The target was the ATP-binding protein of an ABC transporter from Bacillota, possibly just one domain of it.

Target sequence: MLTYELRDVSLTLGRKRIFSGLDLKLEGRVIGLLGPNGAGKTSLMRLLATLLRPTRGQILLHGRDIVREPAYARTRIGYVPQHFRPPGDLTGRQVLQYLGALRDVVEAERIDRCLVQTGLSRVADQAAGAYSGGTLRRLALAQALLSDPQVLLMDEPTAGLDPEEQDRFQTLVRGLAERGAQVLISTHLLAEVSQLADTAVVLHEGRILFAGPAPDLLARTGAQRLQDAYLRLLRDPALQVVGARP

The binder was a nanobody, numbered here sequentially along its chain.

Starting sequence: QVQLVESGGGLVQAGGSLRLSCAASRRFSRKQAIAWFRQAPGKEREFVAKIIWLLGIATYGDSVKGRFTISRDKGKNTVYLQMDSLKPEDTAVYYCAAKPAWDAYGPPGEYEYWGQGTQVTVSS

This is the structural model for those sequences.
Amino acid sequence: MLTYELRDVSLTLGRKRIFSGLDLKLEGRVIGLLGPNGAGKTSLMRLLATLLRPTRGQILLHGRDIVREPAYARTRIGYVPQHFRPPGDLTGRQVLQYLGALRDVVEAERIDRCLVQTGLSRVADQAAGAYSGGTLRRLALAQALLSDPQVLLMDEPTAGLDPEEQDRFQTLVRGLAERGAQVLISTHLLAEVSQLADTAVVLHEGRILFAGPAPDLLARTGAQRLQDAYLRLLRDPALQVVGARP
Amino acid sequence: QVQLVESGGGLVQAGGSLRLSCAASRRFSRKQAIAWFRQAPGKEREFVAKIIWLLGIATYGDSVKGRFTISRDKGKNTVYLQMDSLKPEDTAVYYCAAKPAWDAYGPPGEYEYWGQGTQVTVSS
Repeated sequence: MLTYELRDVSLTLGRKRIFSGLDLKLEGRVIGLLGPNGAGKTSLMRLLATLLRPTRGQILLHGRDIVREPAYARTRIGYVPQHFRPPGDLTGRQVLQYLGALRDVVEAERIDRCLVQTGLSRVADQAAGAYSGGTLRRLALAQALLSDPQVLLMDEPTAGLDPEEQDRFQTLVRGLAERGAQVLISTHLLAEVSQLADTAVVLHEGRILFAGPAPDLLARTGAQRLQDAYLRLLRDPALQVVGARP
Repeated sequence: QVQLVESGGGLVQAGGSLRLSCAASRRFSRKQAIAWFRQAPGKEREFVAKIIWLLGIATYGDSVKGRFTISRDKGKNTVYLQMDSLKPEDTAVYYCAAKPAWDAYGPPGEYEYWGQGTQVTVSS
């Protein structure tokens, strides 16, 4: 199922060119966006979330041009930023009430449903400053769910979490995908992609080195680890596949 | 550029009340947080109360919880600090300040706009 299509997308931030004429089709229930820091993953996520406007080109969400119609995208997208640092004096419920109001989501039932979906009901009325990193990450997911999104964009969502919290978050993501959400996860962890993703996209310095079924990335490179797969793709262009279908 | 003007300060006996007002030269935006700070002579500036313009969500410093109430009037574009059960230790210059409210995708902003302050003196 095609989620996004980027057509001739360029992005320049200040004097730094992040993307130059990027073409990409993103397909799948759970799409893993792989690459090292500095590859452009956060910039790409922000473009897809309509938090950045491309310098040129088009971005289609389910066939609709979201550069021209960002309000359409915002009602369908939830975005989980890598760093989510709410004011510590607000409770988790107040964080969701505030962000919901900014997004015209005012129903108390919707707030409660997001708290339940992310396992936050029992701590909802405690100050967010007292939350653990894992609890904050689940609150970041809860705010992304406020719009009841068809598409979830997650920027390094398990980075810095201990294994138990990583597993808990991945279980939440899997459940959302099983209930019909399309999910795009940026990560540098191949294990996370192998466990969750049906599609892999490898990004290097604003270029796509691979896009296709996640098992094919491992098979084509012969690697067991992402860093090895990534390095092999860099060293041997014959291994590279551009686009979402082989 | 926003100018903030405080008013309502003065001299009051312990146990009394005062209401401070903070008016702005331009309308507050939905995303702004407006706060009161205070500074007594020889002490560091202390957070008193904050209100988020959009929903009126308020938070308070520990020393004033239960005694002070922050509110806003959108029609008058004004933020208020109702100070009840005043104590001599509440004596300070009170400042109104404003910053962009947090938007989920970055760190909280810093207070960029400050008023000149209004003196509150609580006598024994």

The site combined a helical stretch of the target, including Y98, L99, A101 and L102, with loop residues running from P81 to L90. All structures and outcomes here were computed, and none was confirmed by experiment. Each trial modified the best design so far, called the reference.

## Trial 1: L55->R

L55, in the binder's CDR2, packed against target A101. The swap L55->R was predicted to underperform the reference by a wide margin. No reliable pose emerged, but a charged side chain probably suited this nonpolar contact poorly.

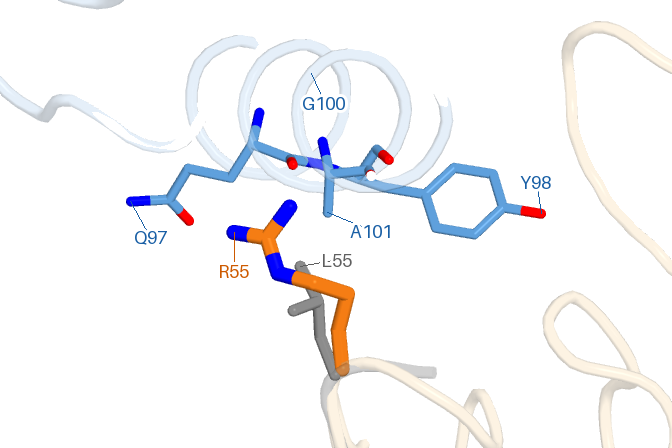
L55->R overlaid on the earlier pose near target Q97, Y98 and A101, with the old side chain gray, the new one orange and target residues blue. The close-ups each come from a single predicted structure, whose polar contacts are dashed; a bond that most other predictions lack is treated as absent in the text.

## Trial 2: K50->H/Y105->M

In CDR2, K50 formed a salt bridge with target D89. In CDR3, Y105 lay against target L51, Y79 and P81 and hydrogen-bonded to R103. With both swaps, predicted engagement was impaired. The pose was uncertain, and either loss could have mattered: histidine is mostly uncharged, and methionine lacks tyrosine's ring and hydroxyl.

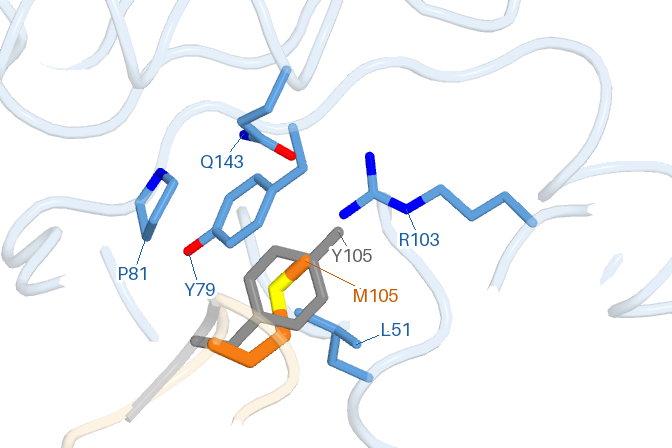
Y105->M with target L51, Y79, P81 and R103.

## Trial 3: L54->V

L54, in CDR2, rested on target A101 and L102. With valine, the binder was expected to bind about as avidly as the reference. V54 only grazed L102, while binder P108 picked up target P87, perhaps offsetting the loss. Leucine stayed.

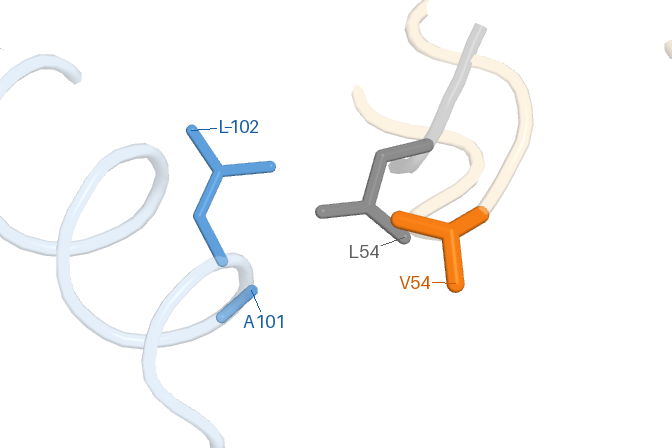
L54->V with target A101 and L102.

## Trial 4: K50->R

Arginine replaced the lysine that paired with target D89. In the prediction, this roughly matched the reference. R50 kept the salt bridge, suggesting that either positive side chain could serve. Lysine was retained.

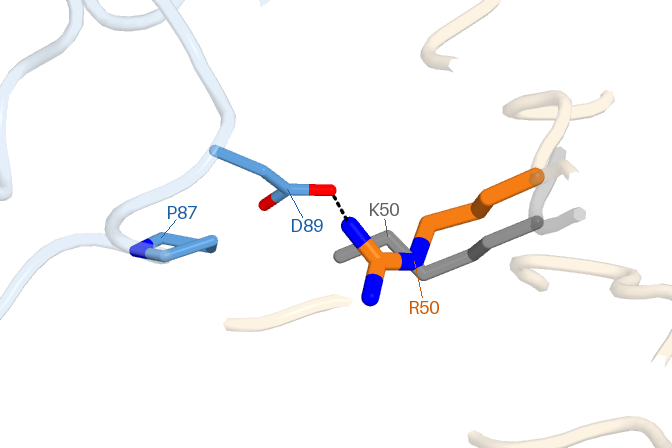
K50->R with target P87 and D89.

## Trial 5: T59->W

T59, in CDR2, both packed against target D89 and hydrogen-bonded to it. Tryptophan was predicted to impair engagement. The variant could not be placed with confidence, though a bulky ring plausibly made a poor substitute for threonine's hydroxyl.

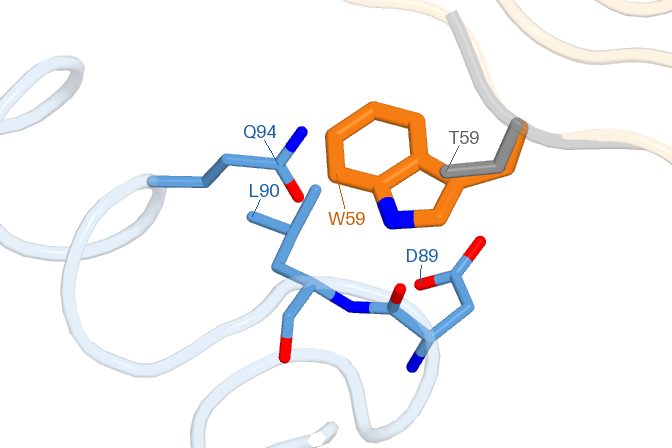
T59->W overlaid on the earlier pose, with target D89, L90 and Q94.

## Trial 6: D103->H

The binder's D103, in CDR3, only brushed target L99. The histidine variant was expected to bind about as avidly as the reference and was not kept. H103 found no consistent partner, though binder L55 gained target Q97. Position 103 apparently contributed little.

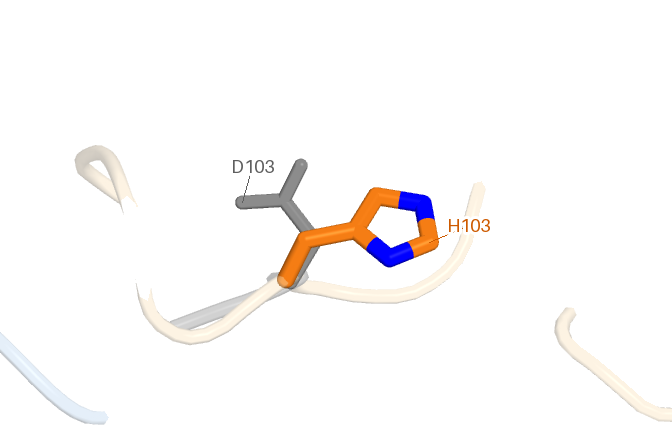
D103->H, with no target residue near enough to draw.

## Trial 7: A104->I

The binder's A104, in CDR3, touched target L99. The swap A104->I outperformed the reference in the prediction and was carried forward. Isoleucine held L99 and reached F84 and Q143, probably filling nonpolar space that alanine left empty. Binder L55 also gained target Q97, although Y105 lost its contact with P81 and its hydrogen bond to R103.

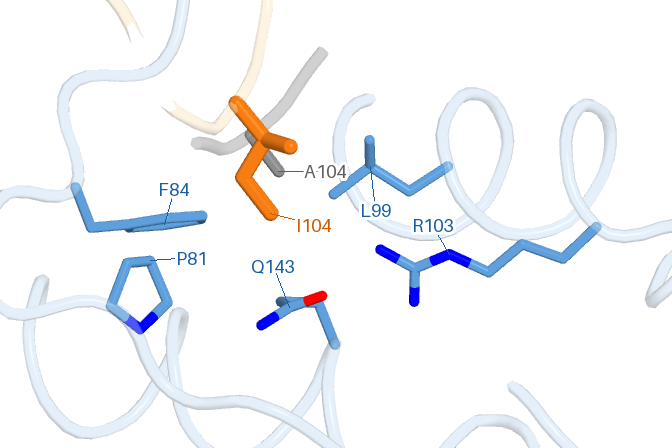
A104->I with target F84, L99 and Q143.

## Trial 8: I52->L/T59->F

I52, in CDR2, packed against target L90 and Y98, while T59 hydrogen-bonded to D89. Together, the swaps impaired predicted engagement. L52 kept only Y98, and F59 lay against D89 and L90 without the hydrogen bond. Binder A101 also lost target Y98. These losses seemed to outweigh the gains, which included a salt bridge from binder R30 to target D104.

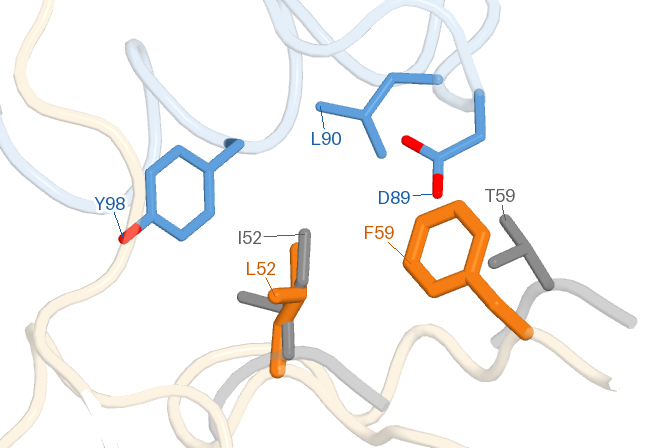
I52->L/T59->F with target D89, L90 and Y98.

## Trial 9: K50->A/A101->F

K50 supplied the salt bridge to target D89, and the binder's A101, in CDR3, sat against target Y98. The double variant was expected to bind far less avidly than the reference. It had no dependable pose. Alanine removed the charge and phenylalanine may have crowded Y98, but their effects could not be separated.

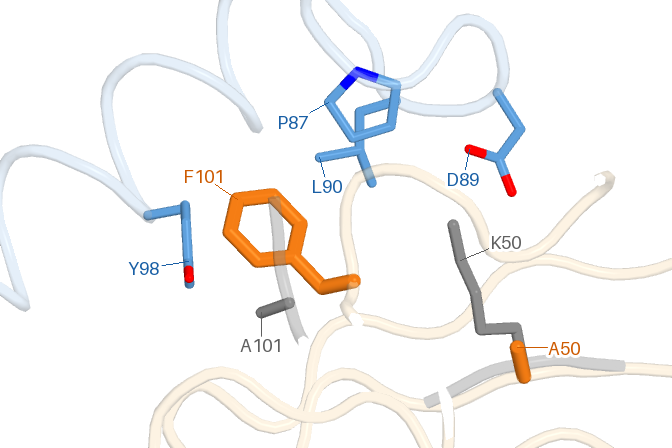
K50->A/A101->F overlaid on the earlier pose, with target D89 and Y98.

## Trial 10: T59->N

Asparagine replaced the threonine that hydrogen-bonded to target D89. This swap was predicted to underperform the reference. N59 still touched D89 but lost the bond, and new contacts from binder R30, K31 and L55 did not compensate. Polarity alone seemed insufficient: as with the aromatic replacements, threonine's well-placed hydroxyl was probably missed.

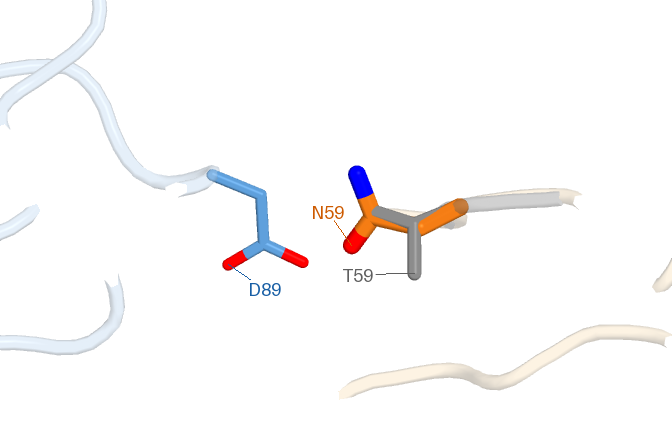
T59->N beside target D89, with the old binder overlaid on the new pose.

## Trial 11: W102->F

W102, in CDR3, nestled among target F84, R85, P86, P87, V95, Y98 and L99 and hydrogen-bonded to the R85 backbone. Phenylalanine enhanced predicted engagement and joined the reference. F102 kept P86, P87, Y98 and L99 but gave up the hydrogen bond, while binder L54 gained target Y98. The contacts did not readily explain the improvement, though the smaller ring may have seated more easily.

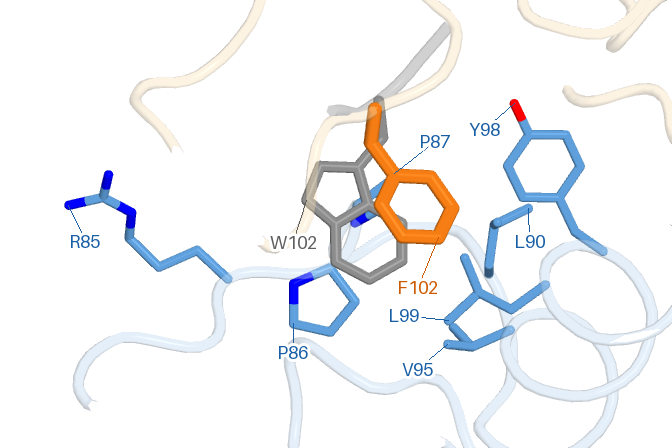
W102->F with target R85, P86, P87, Y98 and L99.

## Trial 12: A101->M/I104->P

The binder's A101 touched target Y98, and its I104 touched F84 and L99. With both swaps, it was expected to bind more avidly, and this became the reference. M101 and P104 kept the same partners, while binder Y105 regained target P81 and the hydrogen bond to R103. Methionine may have covered Y98 better, or proline may have steadied CDR3, but neither was tested alone.

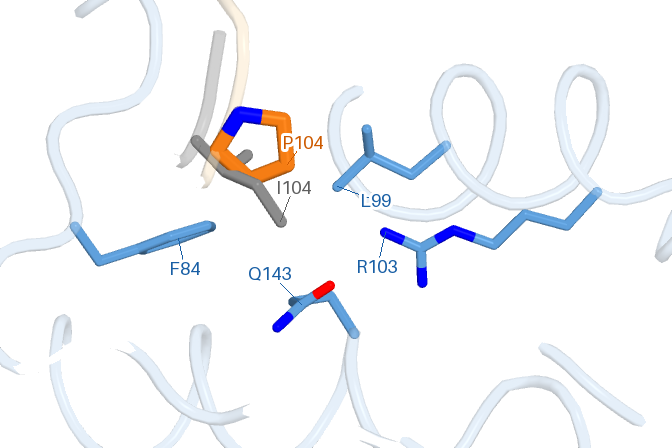
I104->P with target F84, L99, R103 and Q143.

## Trial 13: Q32->Y/L54->I

Q32, in CDR1, had no lasting target contact, while L54 packed against target Y98, A101 and L102. The pair underperformed the reference in the prediction. Y32 remained unengaged and I54 kept leucine's partners. Binder R30 and K31 even gained polar interactions, so the contacts left the decline unexplained.

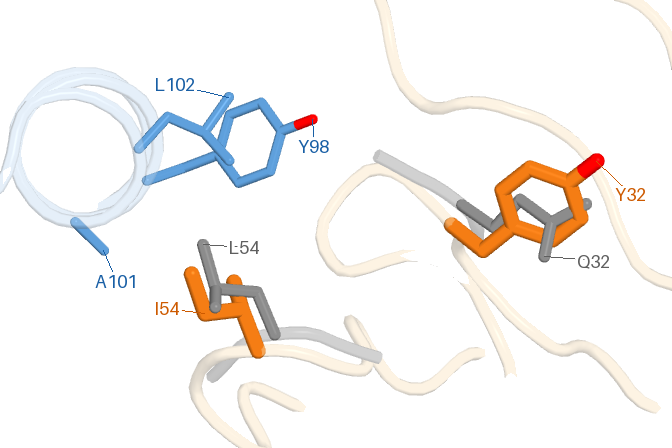
Q32->Y/L54->I with target Y98, A101 and L102.

## Trial 14: L55->G/P104->M

L55 covered target Q97, Y98 and A101, and P104 lay against F84 and L99. Predicted engagement was impaired by the two swaps. M104 kept proline's partners and added Q143, but G55 lost touch with the target. Binder T59 also let go of target D89, and F102 lost F84, a contact it made in the reference. Removing leucine's packing or proline's rigidity could have loosened the fit.

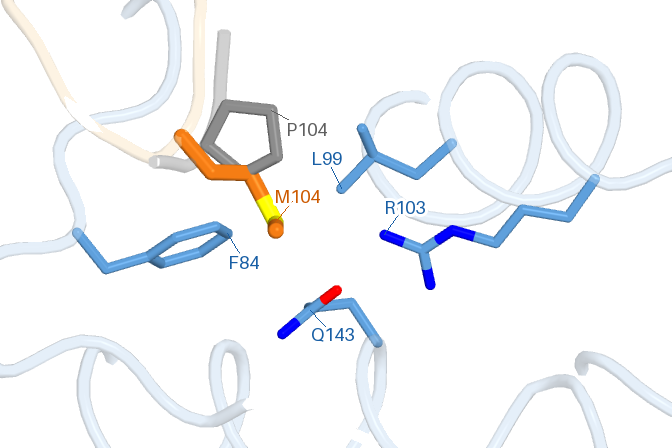
P104->M with target F84, L99 and Q143.

## Trial 15: L55->M/P104->L

The same binder residues were swapped again, L55 against target Q97, Y98 and A101, and P104 against F84 and L99. This variant was expected to bind less avidly than the reference. M55 preserved leucine's contacts, but L104 lost L99, and binder Y105 lost target P81 and its bond to R103. That suggested a disturbed CDR3, although M55 could have contributed.

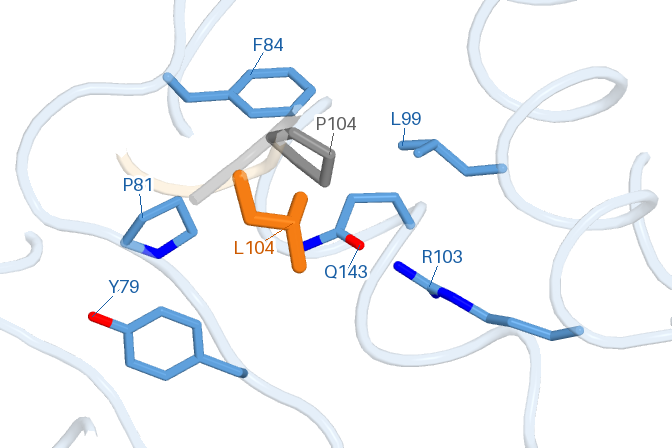
P104->L with target P81, F84, L99 and R103.

## Trial 16: R30->V

R30, in CDR1, hydrogen-bonded to the backbone of target A101. The swap R30->V was predicted to roughly match the reference and was not adopted. Valine only skimmed target Y98 and L102, so the hydrogen bond appeared dispensable.

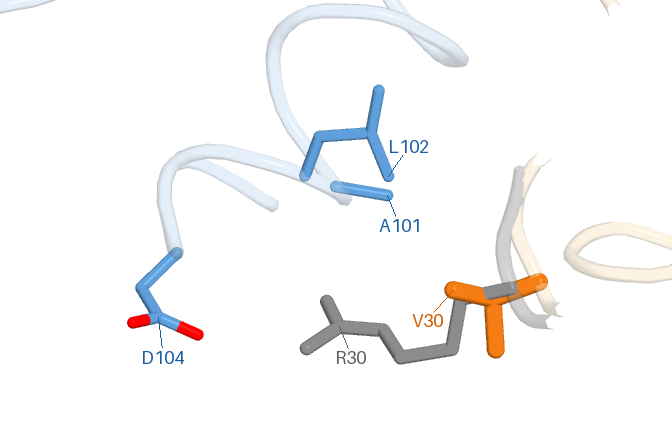
R30->V with target A101, L102 and D104.

## What the target wanted

The best design came from trial 12 and differed from the start by A101->M/W102->F/A104->P. It had a confidently modelled interface and was predicted to bind far better than the starting nanobody.

Final sequence: QVQLVESGGGLVQAGGSLRLSCAASRRFSRKQAIAWFRQAPGKEREFVAKIIWLLGIATYGDSVKGRFTISRDKGKNTVYLQMDSLKPEDTAVYYCAAKPMFDPYGPPGEYEYWGQGTQVTVSS

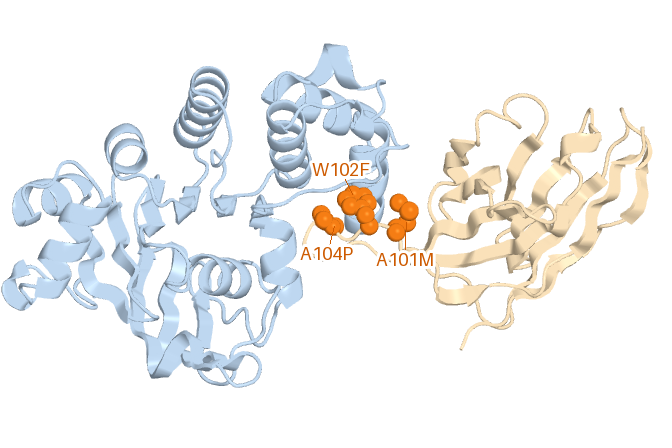
The final complex, with the target pale blue, the binder pale orange and the changed side chains as orange spheres.

In CDR3, the predictions favored nonpolar packing: phenylalanine at 102 between the target's loop and helix, and more than alanine at 104, against target F84 and L99. Isoleucine helped there, and proline did better still when paired with M101 against target Y98. The best design also kept Y105, with its ring on target L51, Y79 and P81 and hydrogen bonds to R46, R103 and Q143.

In CDR2, they favored lysine or arginine at 50 and threonine at 59, both facing target D89, with aliphatic side chains at 52, 54 and 55 along the target's helix. Binder positions 30 and 103 tolerated the swaps tried. The changes to avoid, by these predictions, were arginine at 55, aromatics or asparagine at 59 and, on the less certain evidence of paired swaps, losing the charge at 50 or replacing P104 or Y105.